A binder for this site must grip a surface that is greasy and charged at once. The target is an ArsR family transcriptional regulator, a member of a winged-helix family of DNA-binding proteins, and the sequence used here may be only one domain of it. The site is built mainly from helices, whose isoleucine, leucine and phenylalanine side chains lie among lysines, with small glycine and serine residues between them. The binder is an antibody Fv. Its loops must bury the greasy patches without stranding charge or leaving gaps. All structures and binding outcomes described here are generated by a structure prediction model; none is measured.

Target sequence: MIVVPDKTMKLKYSIIGAGSRILKELDTPQTVSSLWEKVRHSDEVGTFDKYVLILDFLYALGLIEFKEGLLKKVNKNDKEGQMR

Starting design, heavy and light chains: VH: QVQLPESGPRLVKPSETLSLTCSVSGELITRGLFDWTWIRQHPGKGLEWIGNIDLGGITNYSPSLKTRLTISIDTSKNQFYLRLNSATAADTAVYYCARDNPFAPLLQDGGDDTDVWGQGTTVTVSS VL: DIVMTQSPLSLPVTPGEPASISCRSSQSLLFSDGLNPLDWYLQKPGQSPQLLIYLASIRASGVPDRFSGSGSGTYFTLKISRVEAEDVGVYYCMQPFDDSPTFGQGTKVEIK

Computed backbone of the complex, before any changes:
Amino acid sequence: MIVVPDKTMKLKYSIIGAGSRILKELDTPQTVSSLWEKVRHSDEVGTFDKYVLILDFLYALGLIEFKEGLLKKVNKNDKEGQMR
Amino acid sequence: QVQLPESGPRLVKPSETLSLTCSVSGELITRGLFDWTWIRQHPGKGLEWIGNIDLGGITNYSPSLKTRLTISIDTSKNQFYLRLNSATAADTAVYYCARDNPFAPLLQDGGDDTDVWGQGTTVTVSS
Amino acid sequence: DIVMTQSPLSLPVTPGEPASISCRSSQSLLFSDGLNPLDWYLQKPGQSPQLLIYLASIRASGVPDRFSGSGSGTYFTLKISRVEAEDVGVYYCMQPFDDSPTFGQGTKVEIK
């Protein structure tokens, strides 16, 4: 809704790879800079500019939230247990 | 419930333009970062990807159709469109529209749909 | 263009037996971080296609455990551990790896 993604499919899968790595390292609520220190050495993420873009993207998808200075995963596990 | 009905003329004369509309109901086309996609299926044959468009108007087209193909989107009407110029009998097919979530692999729940397809509409190109 | 080749094209099955369908790509689908963008679809008689498996091995929402996918690079397999009558239809592999997604020819699964 917010950001128009690049249409190259290889860039799309690069975003998926970086996003998955960021979500893996976001195991507990933490600051933007704390999470950056965990992922900055990964080839998937690469640069701080890409990192911020990926964070914006994960936020737009509803996969992370930012509250009181902390990034946190949005847990949606209970959708599968939900009665229809 | 999201539905993607396809509409347009079922009979198209050779050399004319094949035009279809996909109407998105049950959600706003702007709700997510989806690729809005056209796929076709020739009689007695398999599926063929045609092309897609995103909310920014960025398109990807099948190379075999690229020179004749235009896909467009109108968010105010909650619709996206297929236009295939210079139709031939080889364009006779069932045409599907679909919503594709290119970032589905980042989703962690099993309750989120990764795709939604229309029911399909048959277009015949014949004199 | 990445050509996707399925085998077999026709697969008569007996309910309760396992089934296996292969898909070969004309070039590697292995992305640099280990992802394999390869999807499997089922089109049941009279219905639109539905996604079964994405990224070679991940089941889509609501897909029974009897479906599993595997493979990497240029060779991929869909397995049904115990075929049910409701599993009949045409199965397609599809690569969303590049900007020109392509489908395999389809494998028609039917009860013999």
């Amino acid at each position: 809704m917010i950001v128009v993604p690049d249409k190259t499919m290889k860039l799309k899968y690069s975003i998926i790879g970086a996003g998955s790595r960021i979500l893996k390292e976001l195991d507990t609520p933490q600051t933007v800079s704390s999470l950056w220190e965990k992922v900055r050495h990964s080839d998937e993420v690469g640069t701080f500019d890409k990192y911020v873009l990926i964070l914006d993207f994960l936020y737009a998808l509803g996969l992370i939230e930012f509250k009181e200075g902390l990034l946190k995963k949005v847990n949606k596990n209970d959708k599968e247990g939900q009665m229809r | 419930q999201v539905q993607l009905p396809e509409s347009g003329p079922r009979l198209v004369k050779p050399s004319e333009t094949l035009s279809l509309t996909c109407s998105v109901s049950g959600e706003l086309i702007t709700r997510g970062l989806f690729d809005w996609t056209w796929i076709r299926q020739h009689p007695g044959k398999g599926l063929e990807w045609i092309g897609n468009i995103d909310l920014g108007g960025i398109t990807n087209y099948s190379p075999s159709l690229k020179t004749r193909l235009t896909i467009s989107i109108d968010t105010s009407k909650n619709q996206f469109y297929l236009r295939l110029n210079s139709a031939t009998a080889a364009d006779t097919a069932v045409y599907y529209c679909a919503r594709d979530n290119p970032f589905a692999p980042l989703l962690q729940d099993g309750g989120d749909d990764t795709d939604v397809w229309g029911q399909g509409t048959t277009v015949t190109v014949s004199s | 263009d990445i050509v996707m080749t399925q085998s077999p094209l026709s697969l008569p099955v007996t309910p309760g037996e396992p089934a296996s369908i292969s898909c070969r790509s004309s070039q590697s689908l292995l992305f640099s971080d280990g992802l394999n963008p390869l999807d499997w679809y089922l089109q049941k008689p009279g219905q639109s296609p539905q996604l079964l498996i994405y990224l070679a091995s991940i089941r889509a929402s609501g897909v029974p455990d009897r479906f599993s996918g595997s493979g990497s690079g240029t060779y991929f397999t869909l397995k049904i551990s115990r075929v049910e009558a409701e599993d009949v239809g045409v199965y397609y592999c599809m690569q969303p790896f590049d900007d020109s997604p392509t489908f395999g020819q389809g494998t028609k699964v039917e009860i013999k």

Residues are numbered sequentially along each chain. In the starting design, the third heavy-chain loop, CDR-H3, does most of the work. Heavy Phe103 lies against the target's Lys12, Ile15, Ile16, Phe57 and Leu61, while heavy Leu106 meets the target's Ile16, Gly19, Ser20 and Leu63. On the light chain, Phe31 in CDR-L1 covers the target's Lys10, Tyr13 and Ser14. This design is the first reference, and each variant is compared with the best design so far.

The first variant places isoleucine in place of light Leu35, in CDR-L1. The edit is predicted to leave the complex neither more nor less stable, so the reference stands. Leu35 rests on the target's Ile16; Ile35 touches Ile16 and Gly17 only lightly, and the binder settles differently. The two side chains are equally greasy and similar in size, which probably explains the small effect.

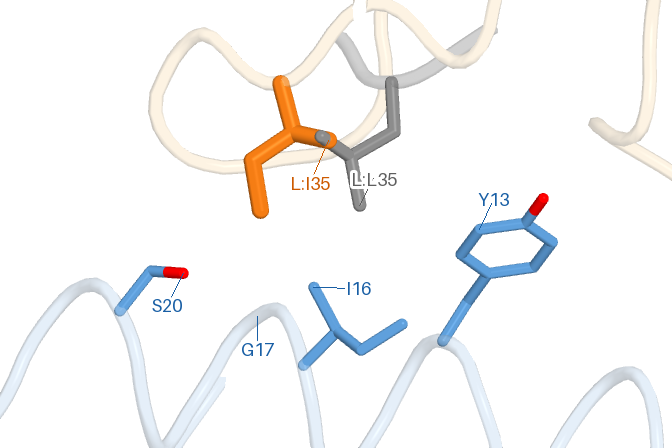
Isoleucine in place of light Leu35, near the target's Tyr13, Ile16, Gly17 and Ser20; the old side chain is gray, the new one orange and the target's residues blue. Dashes in these pictures mark polar contacts in a single prediction; the text follows the consensus of the predictions, so the two can differ.

The next variant carries two edits, serine in place of heavy Asn60 in CDR-H2 and serine in place of heavy Asp109 in CDR-H3. Together they are predicted to destabilize the complex, and neither is kept. Asn60 only grazes the target's Lys7, whereas Asp109 sits against the target's Lys76. Neither serine is placed reliably. Losing a negative charge beside a lysine is a plausible cause, but the edits are not tested apart.

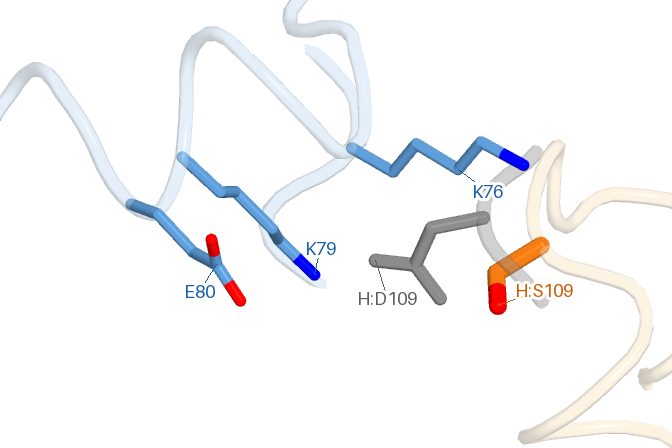
Serine in place of heavy Asp109, near the target's Lys76, Lys79 and Glu80.

Here proline replaces heavy Asp54 in CDR-H2, and tyrosine replaces light Asp98 in CDR-L3. The pair ranks level with the reference, which is not replaced. Asp54 has slight contact with the target's Val4 and Pro5, and Pro54 has none that lasts. Asp98 brushes the target's Met9, and Tyr98 brushes Pro5 instead. As the binder shifts, light Phe97 gains Met9, but heavy Phe103 loses Ile16 and heavy Leu106 loses Leu63. These gains and losses may roughly cancel.

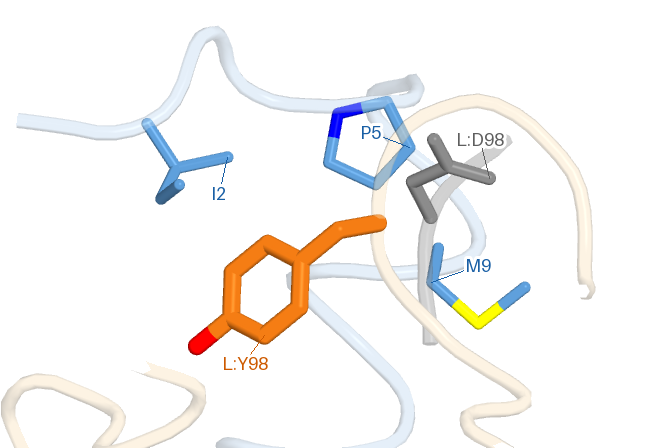
Tyrosine in place of light Asp98, near the target's Ile2, Pro5 and Met9.

Another pair puts tyrosine in place of heavy Leu107 in CDR-H3 and again isoleucine in place of light Leu35. The modelled interaction gets stronger, and both edits are carried forward in a new reference. Leu107 only skims the target's Leu63, while Tyr107 lies firmly against it. Ile35 now rests on the target's Tyr13 rather than on Ile16. Since the isoleucine alone changes little in the starting design, the tyrosine is the likelier source of the gain, perhaps because its larger ring covers more of Leu63. Some cooperation between the two cannot be excluded.

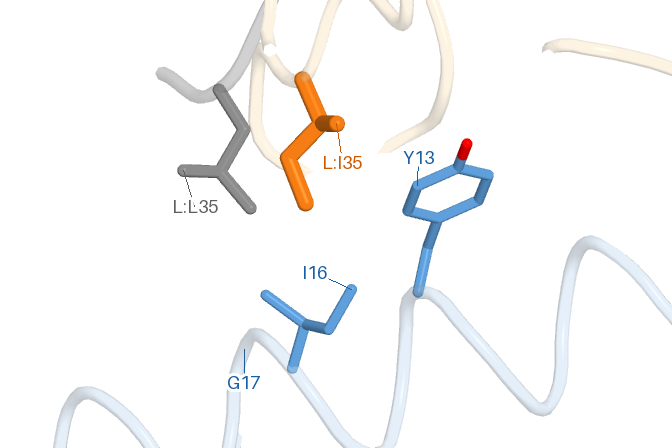
Isoleucine in place of light Leu35, near the target's Tyr13, Ile16 and Gly17.

In this variant alanine replaces heavy Phe103 and tyrosine replaces light Phe31. The combination is computed to be strongly unfavorable, and the reference is kept. In it, Phe103 covers the target's Lys12, Ile15, Phe57 and Leu61, and Phe31 covers Met9, Lys10 and Tyr13. Neither replacement is positioned with any certainty. Alanine is far too small to fill the space of a phenylalanine, a likely part of the problem, though the pair alone cannot show how much each edit costs.

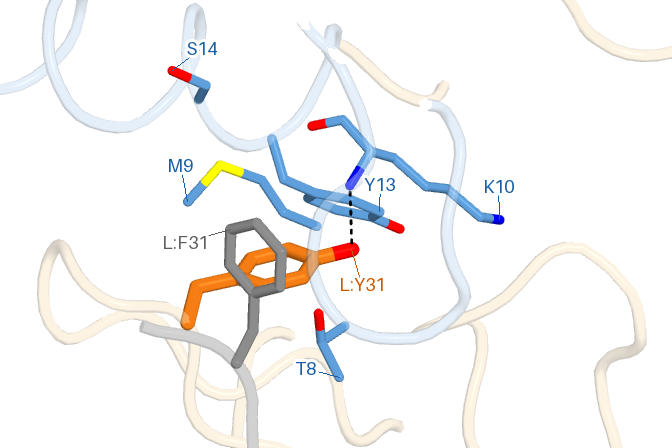
Tyrosine in place of light Phe31, near the target's Thr8, Met9, Lys10, Tyr13 and Ser14.

A single edit returns to the same heavy position, with lysine in place of Phe103. Predicted binding is far weaker, and the edit is dropped. The phenylalanine's contacts with the target's Lys12, Ile15, Phe57 and Leu61 give way to a side chain the model cannot place. Lysine brings a positive charge to a greasy pocket that already has the target's Lys12 at its edge, so both repulsion and the loss of greasy surface may count against it.

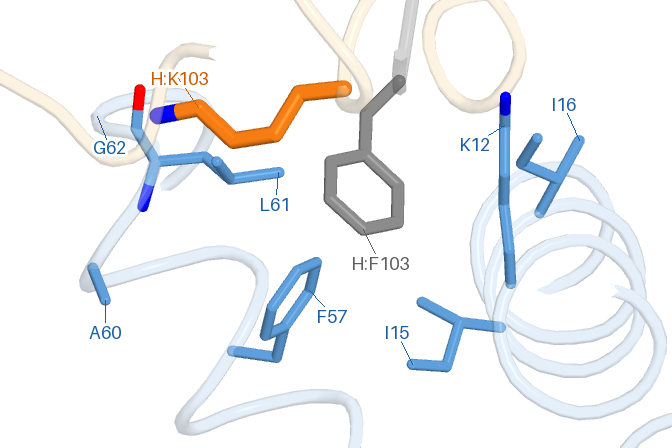
Lysine in place of heavy Phe103, laid onto the earlier design's pose, near the target's Lys12, Ile15, Ile16, Phe57, Ala60, Leu61 and Gly62.

Leucine in place of heavy Phe103 keeps the position greasy and uncharged. The variant still ranks far lower than the reference, which stays as it is. Leu103 finds no dependable place among the residues that Phe103 covers. Greasiness alone therefore seems insufficient here; the leucine lacks the broad, flat ring that can lie across both the target's Lys12 and its Phe57.

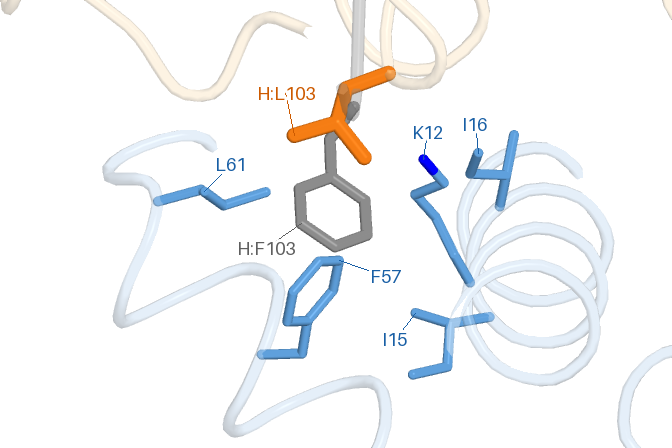
Leucine in place of heavy Phe103, near the target's Lys12, Ile15, Ile16, Phe57 and Leu61.

Two trimmed side chains come together next: valine in place of heavy Leu106 and leucine in place of light Phe97, in CDR-L3. The pair is predicted to destabilize the complex severely, and neither edit is retained. Leu106 reaches the target's Ile16, Gly19, Ser20, Leu23 and Leu63, while Phe97 only grazes Met9. Both new residues are left without a trustworthy position. Valine is shorter than leucine and may not fill the space, but the share of each edit is unknown.

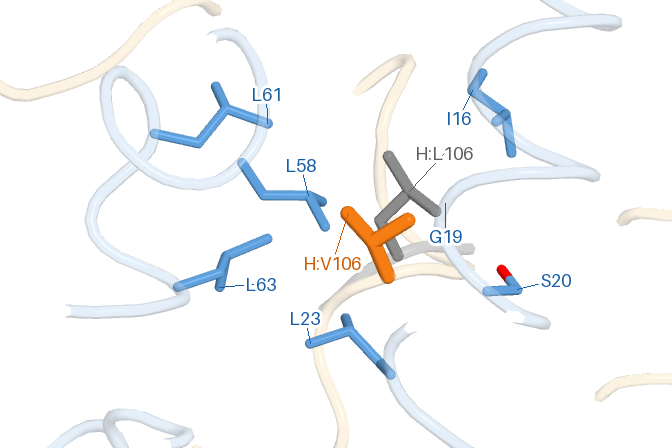
Valine in place of heavy Leu106, near the target's Ile16, Gly19, Ser20, Leu23, Leu58, Leu61 and Leu63.

Histidine in place of heavy Phe103 offers a ring, but a smaller and more polar one. It is computed to be highly unfavorable, and the phenylalanine remains. As with alanine, lysine and leucine, the new side chain has no reliable placement against the target's Lys12, Ile15, Phe57 and Leu61. An aromatic ring is apparently not enough if it is small and polar in such greasy surroundings.

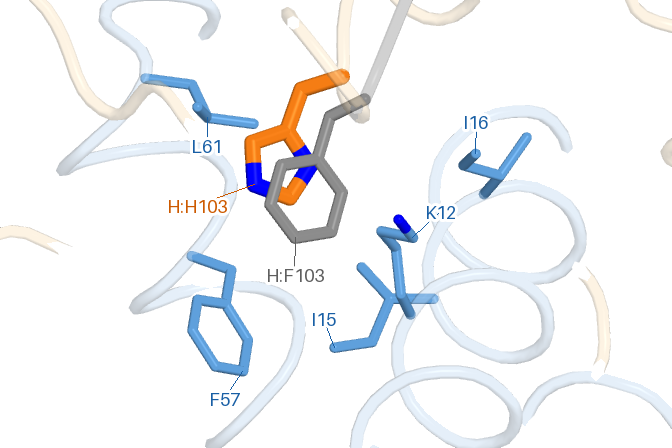
Histidine in place of heavy Phe103, near the target's Lys12, Ile15, Ile16, Phe57 and Leu61.

Neighboring residues change together in a variant with methionine in place of heavy Leu106 and arginine in place of heavy Tyr107. The modelled interaction gets much weaker, and the reference holds. Yet contact persists: Met106 still meets the target's Ile16, Gly19 and Leu63 and adds Leu58, though it loses Ser20 and Leu23, and Arg107 still lies on Leu63. These contacts do not account for so large a drop. Setting a charged arginine against a leucine may contribute, but that remains a guess.

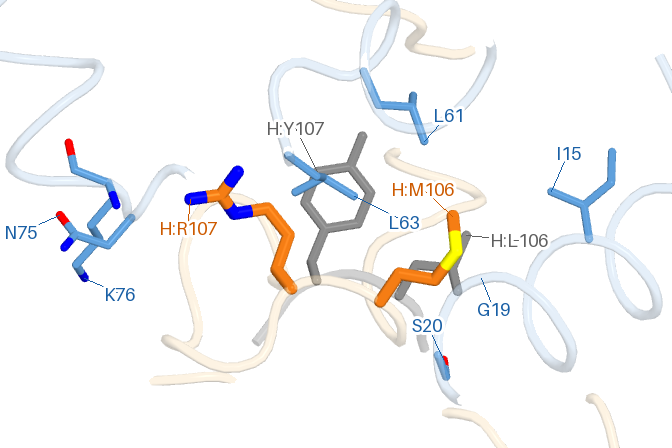
Methionine in place of heavy Leu106 and arginine in place of heavy Tyr107, near the target's Ile15, Gly19, Ser20, Leu61, Leu63, Asn75 and Lys76.

One variant restores leucine in place of heavy Tyr107 and adds histidine in place of light Phe31. Predicted binding is far weaker, so Tyr107 and Phe31 both stay. The tyrosine's contact with the target's Leu63 and the phenylalanine's contacts with Met9, Lys10 and Tyr13 are no longer modelled reliably. Histidine is smaller and more polar than phenylalanine, which may suit this surface less well, but the two changes cannot be separated.

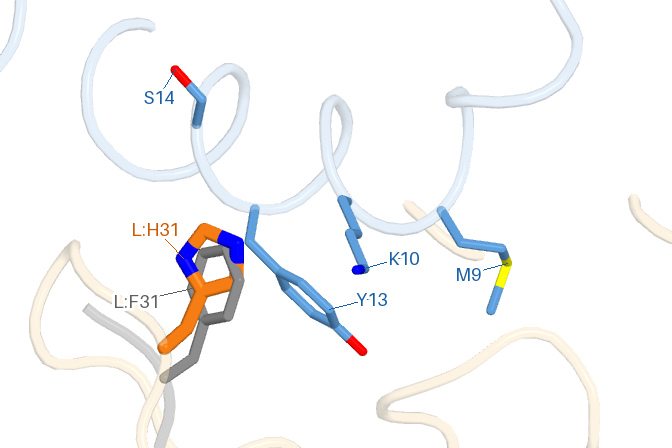
Histidine in place of light Phe31, near the target's Met9, Lys10, Tyr13 and Ser14.

On the light chain, phenylalanine replaces Pro37 in CDR-L1 and valine replaces Phe97 in CDR-L3. The variant ranks lower than the reference, and both edits are set aside. Locally, contact increases: Phe37 keeps the target's Tyr13 and adds Ile16, while Val97 lies on Tyr13 and its backbone hydrogen-bonds to it, as does the backbone of light Pro96. But the binder moves, and light Phe31 gives up the target's Lys10. That loss may matter, although the contacts as a whole do not clearly explain the result.

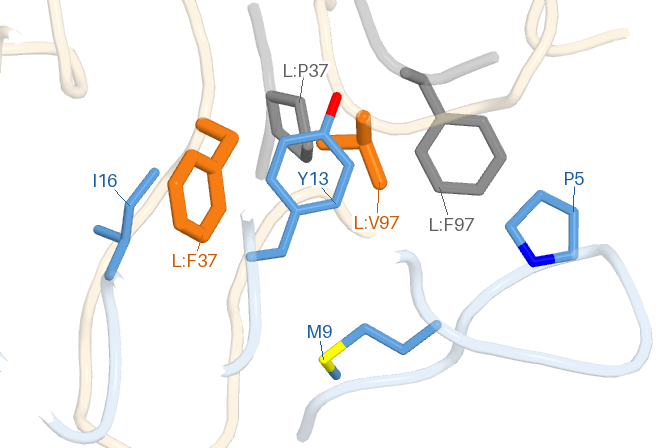
Valine in place of light Phe97 and phenylalanine in place of light Pro37, near the target's Pro5, Met9, Tyr13 and Ile16.

Two CDR-H3 edits now bring in polarity, with glutamate in place of heavy Pro102 and serine in place of heavy Leu106. Together they are computed to be very unfavorable, and the reference is unchanged. Pro102 lies on the target's Lys12, where a negative charge might look attractive, yet Glu102 is not placed with confidence, and neither is Ser106. Serine is small and polar where leucine fills a largely greasy pocket, a plausible reason for much of the loss, though the glutamate is never tested alone.

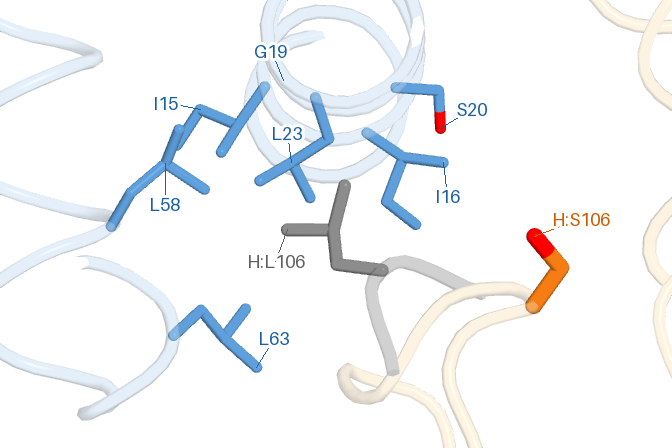
Serine in place of heavy Leu106, laid onto the earlier design's pose, near the target's Ile15, Ile16, Gly19, Ser20, Leu23, Leu58 and Leu63.

Alanine in place of light Pro96, in CDR-L3, is a small edit made alone. It is predicted to stabilize the complex, and it joins heavy Tyr107 and light Ile35 in a new reference. Pro96 only skims the target's Met9 and Tyr13; at Ala96 the backbone hydrogen-bonds to Tyr13. Elsewhere, heavy Tyr107 gains Leu61, light Gln27 gains Val3 and light Phe31 gains Pro5. Alanine is smaller and less rigid than proline, which may let the loop settle closer.

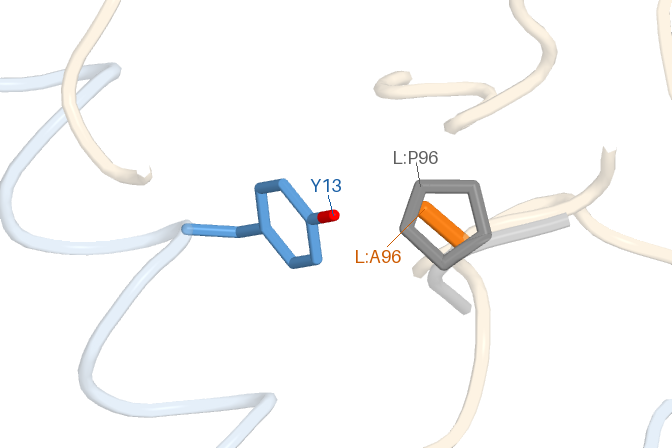
Alanine in place of light Pro96, near the target's Tyr13.

Tyrosine in place of heavy Phe103 keeps the large ring and adds a hydroxyl group. The variant is predicted to bind about as well as the reference, which is retained. Tyr103 holds the target's Lys12, Ile15, Ile16 and Phe57 and also meets Leu61. Against that, light Gln27 loses Val3, and light Phe31 and Phe97 both lose Pro5. A large aromatic ring seems to be what this position requires, and one hydroxyl group is apparently tolerated.

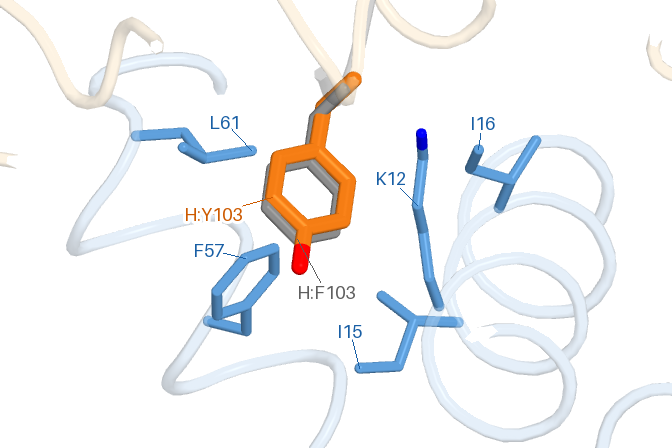
Tyrosine in place of heavy Phe103, near the target's Lys12, Ile15, Ile16, Phe57 and Leu61.

Histidine in place of light Pro101, also in CDR-L3, is another lone edit. It is predicted to destabilize the complex, and the proline stays. Pro101 has no lasting contact with the target, whereas His101 lies on Met9. The heavy chain gains too: Arg31 meets Arg84, Leu33 meets Phe57, and Asp35 forms a salt bridge with Lys12. Meanwhile light Gln27 loses Val3, and light Phe31 and Phe97 lose Pro5. The light chain's looser hold may outweigh the gains, but the contacts do not settle the matter.

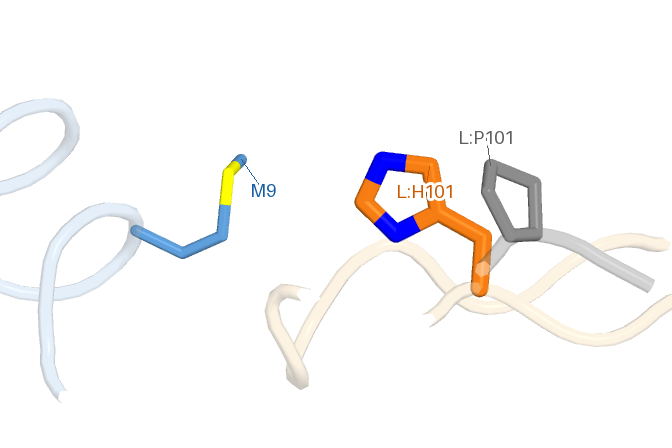
Histidine in place of light Pro101, near the target's Met9.

The best design overall is therefore the reference with three edits to the starting design: tyrosine in place of heavy Leu107, isoleucine in place of light Leu35 and alanine in place of light Pro96. It ranks far higher than the starting design, and its modelled interface carries moderate confidence.

Final design, heavy and light chains: VH: QVQLPESGPRLVKPSETLSLTCSVSGELITRGLFDWTWIRQHPGKGLEWIGNIDLGGITNYSPSLKTRLTISIDTSKNQFYLRLNSATAADTAVYYCARDNPFAPLYQDGGDDTDVWGQGTTVTVSS VL: DIVMTQSPLSLPVTPGEPASISCRSSQSLLFSDGINPLDWYLQKPGQSPQLLIYLASIRASGVPDRFSGSGSGTYFTLKISRVEAEDVGVYYCMQAFDDSPTFGQGTKVEIK

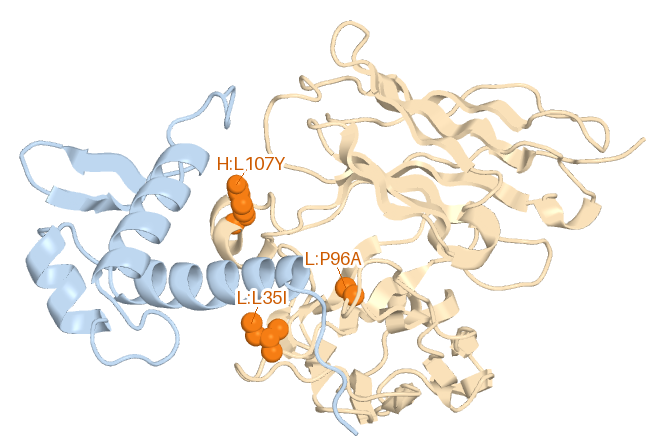
The whole final complex, with the target in pale blue, the binder in pale orange and the side chains that differ from the starting design as orange spheres.

What the predictions favor at this target is a greasy, well-filled CDR-H3 supported by a light chain that stays close. Heavy 103 carries the clearest lesson. It needs a large aromatic side chain against the target's Lys12, Ile15, Ile16 and Phe57: phenylalanine and tyrosine serve about equally, while lysine, leucine and histidine each fail alone, and alanine fails in company. Heavy 106 appears to want leucine, facing the target's Gly19, Ser20, Leu23 and Leu63; valine, methionine and serine all accompany large losses, but always beside another edit. Heavy 107 seems to favor tyrosine against the target's Leu61 and Leu63, with arginine and leucine doubtful for the same reason.

On the light chain, alanine at 96 is favored on its own evidence, together with a backbone hydrogen bond to the target's Tyr13. Isoleucine at 35 is at least tolerated. Phenylalanine at 31, over the target's Pro5, Lys10 and Tyr13, is best left alone, since tyrosine and histidine appear only in failing pairs. Proline at 101 is also worth keeping, despite touching nothing. Keeping heavy Asp109 near the target's Lys76 is reasonable but unproven. One weakness remains untested: light Asp99 sits near the target's Asp6, a pairing of like charges. The main things to avoid are small or charged side chains in the greasy center, and new contacts bought by loosening the light chain.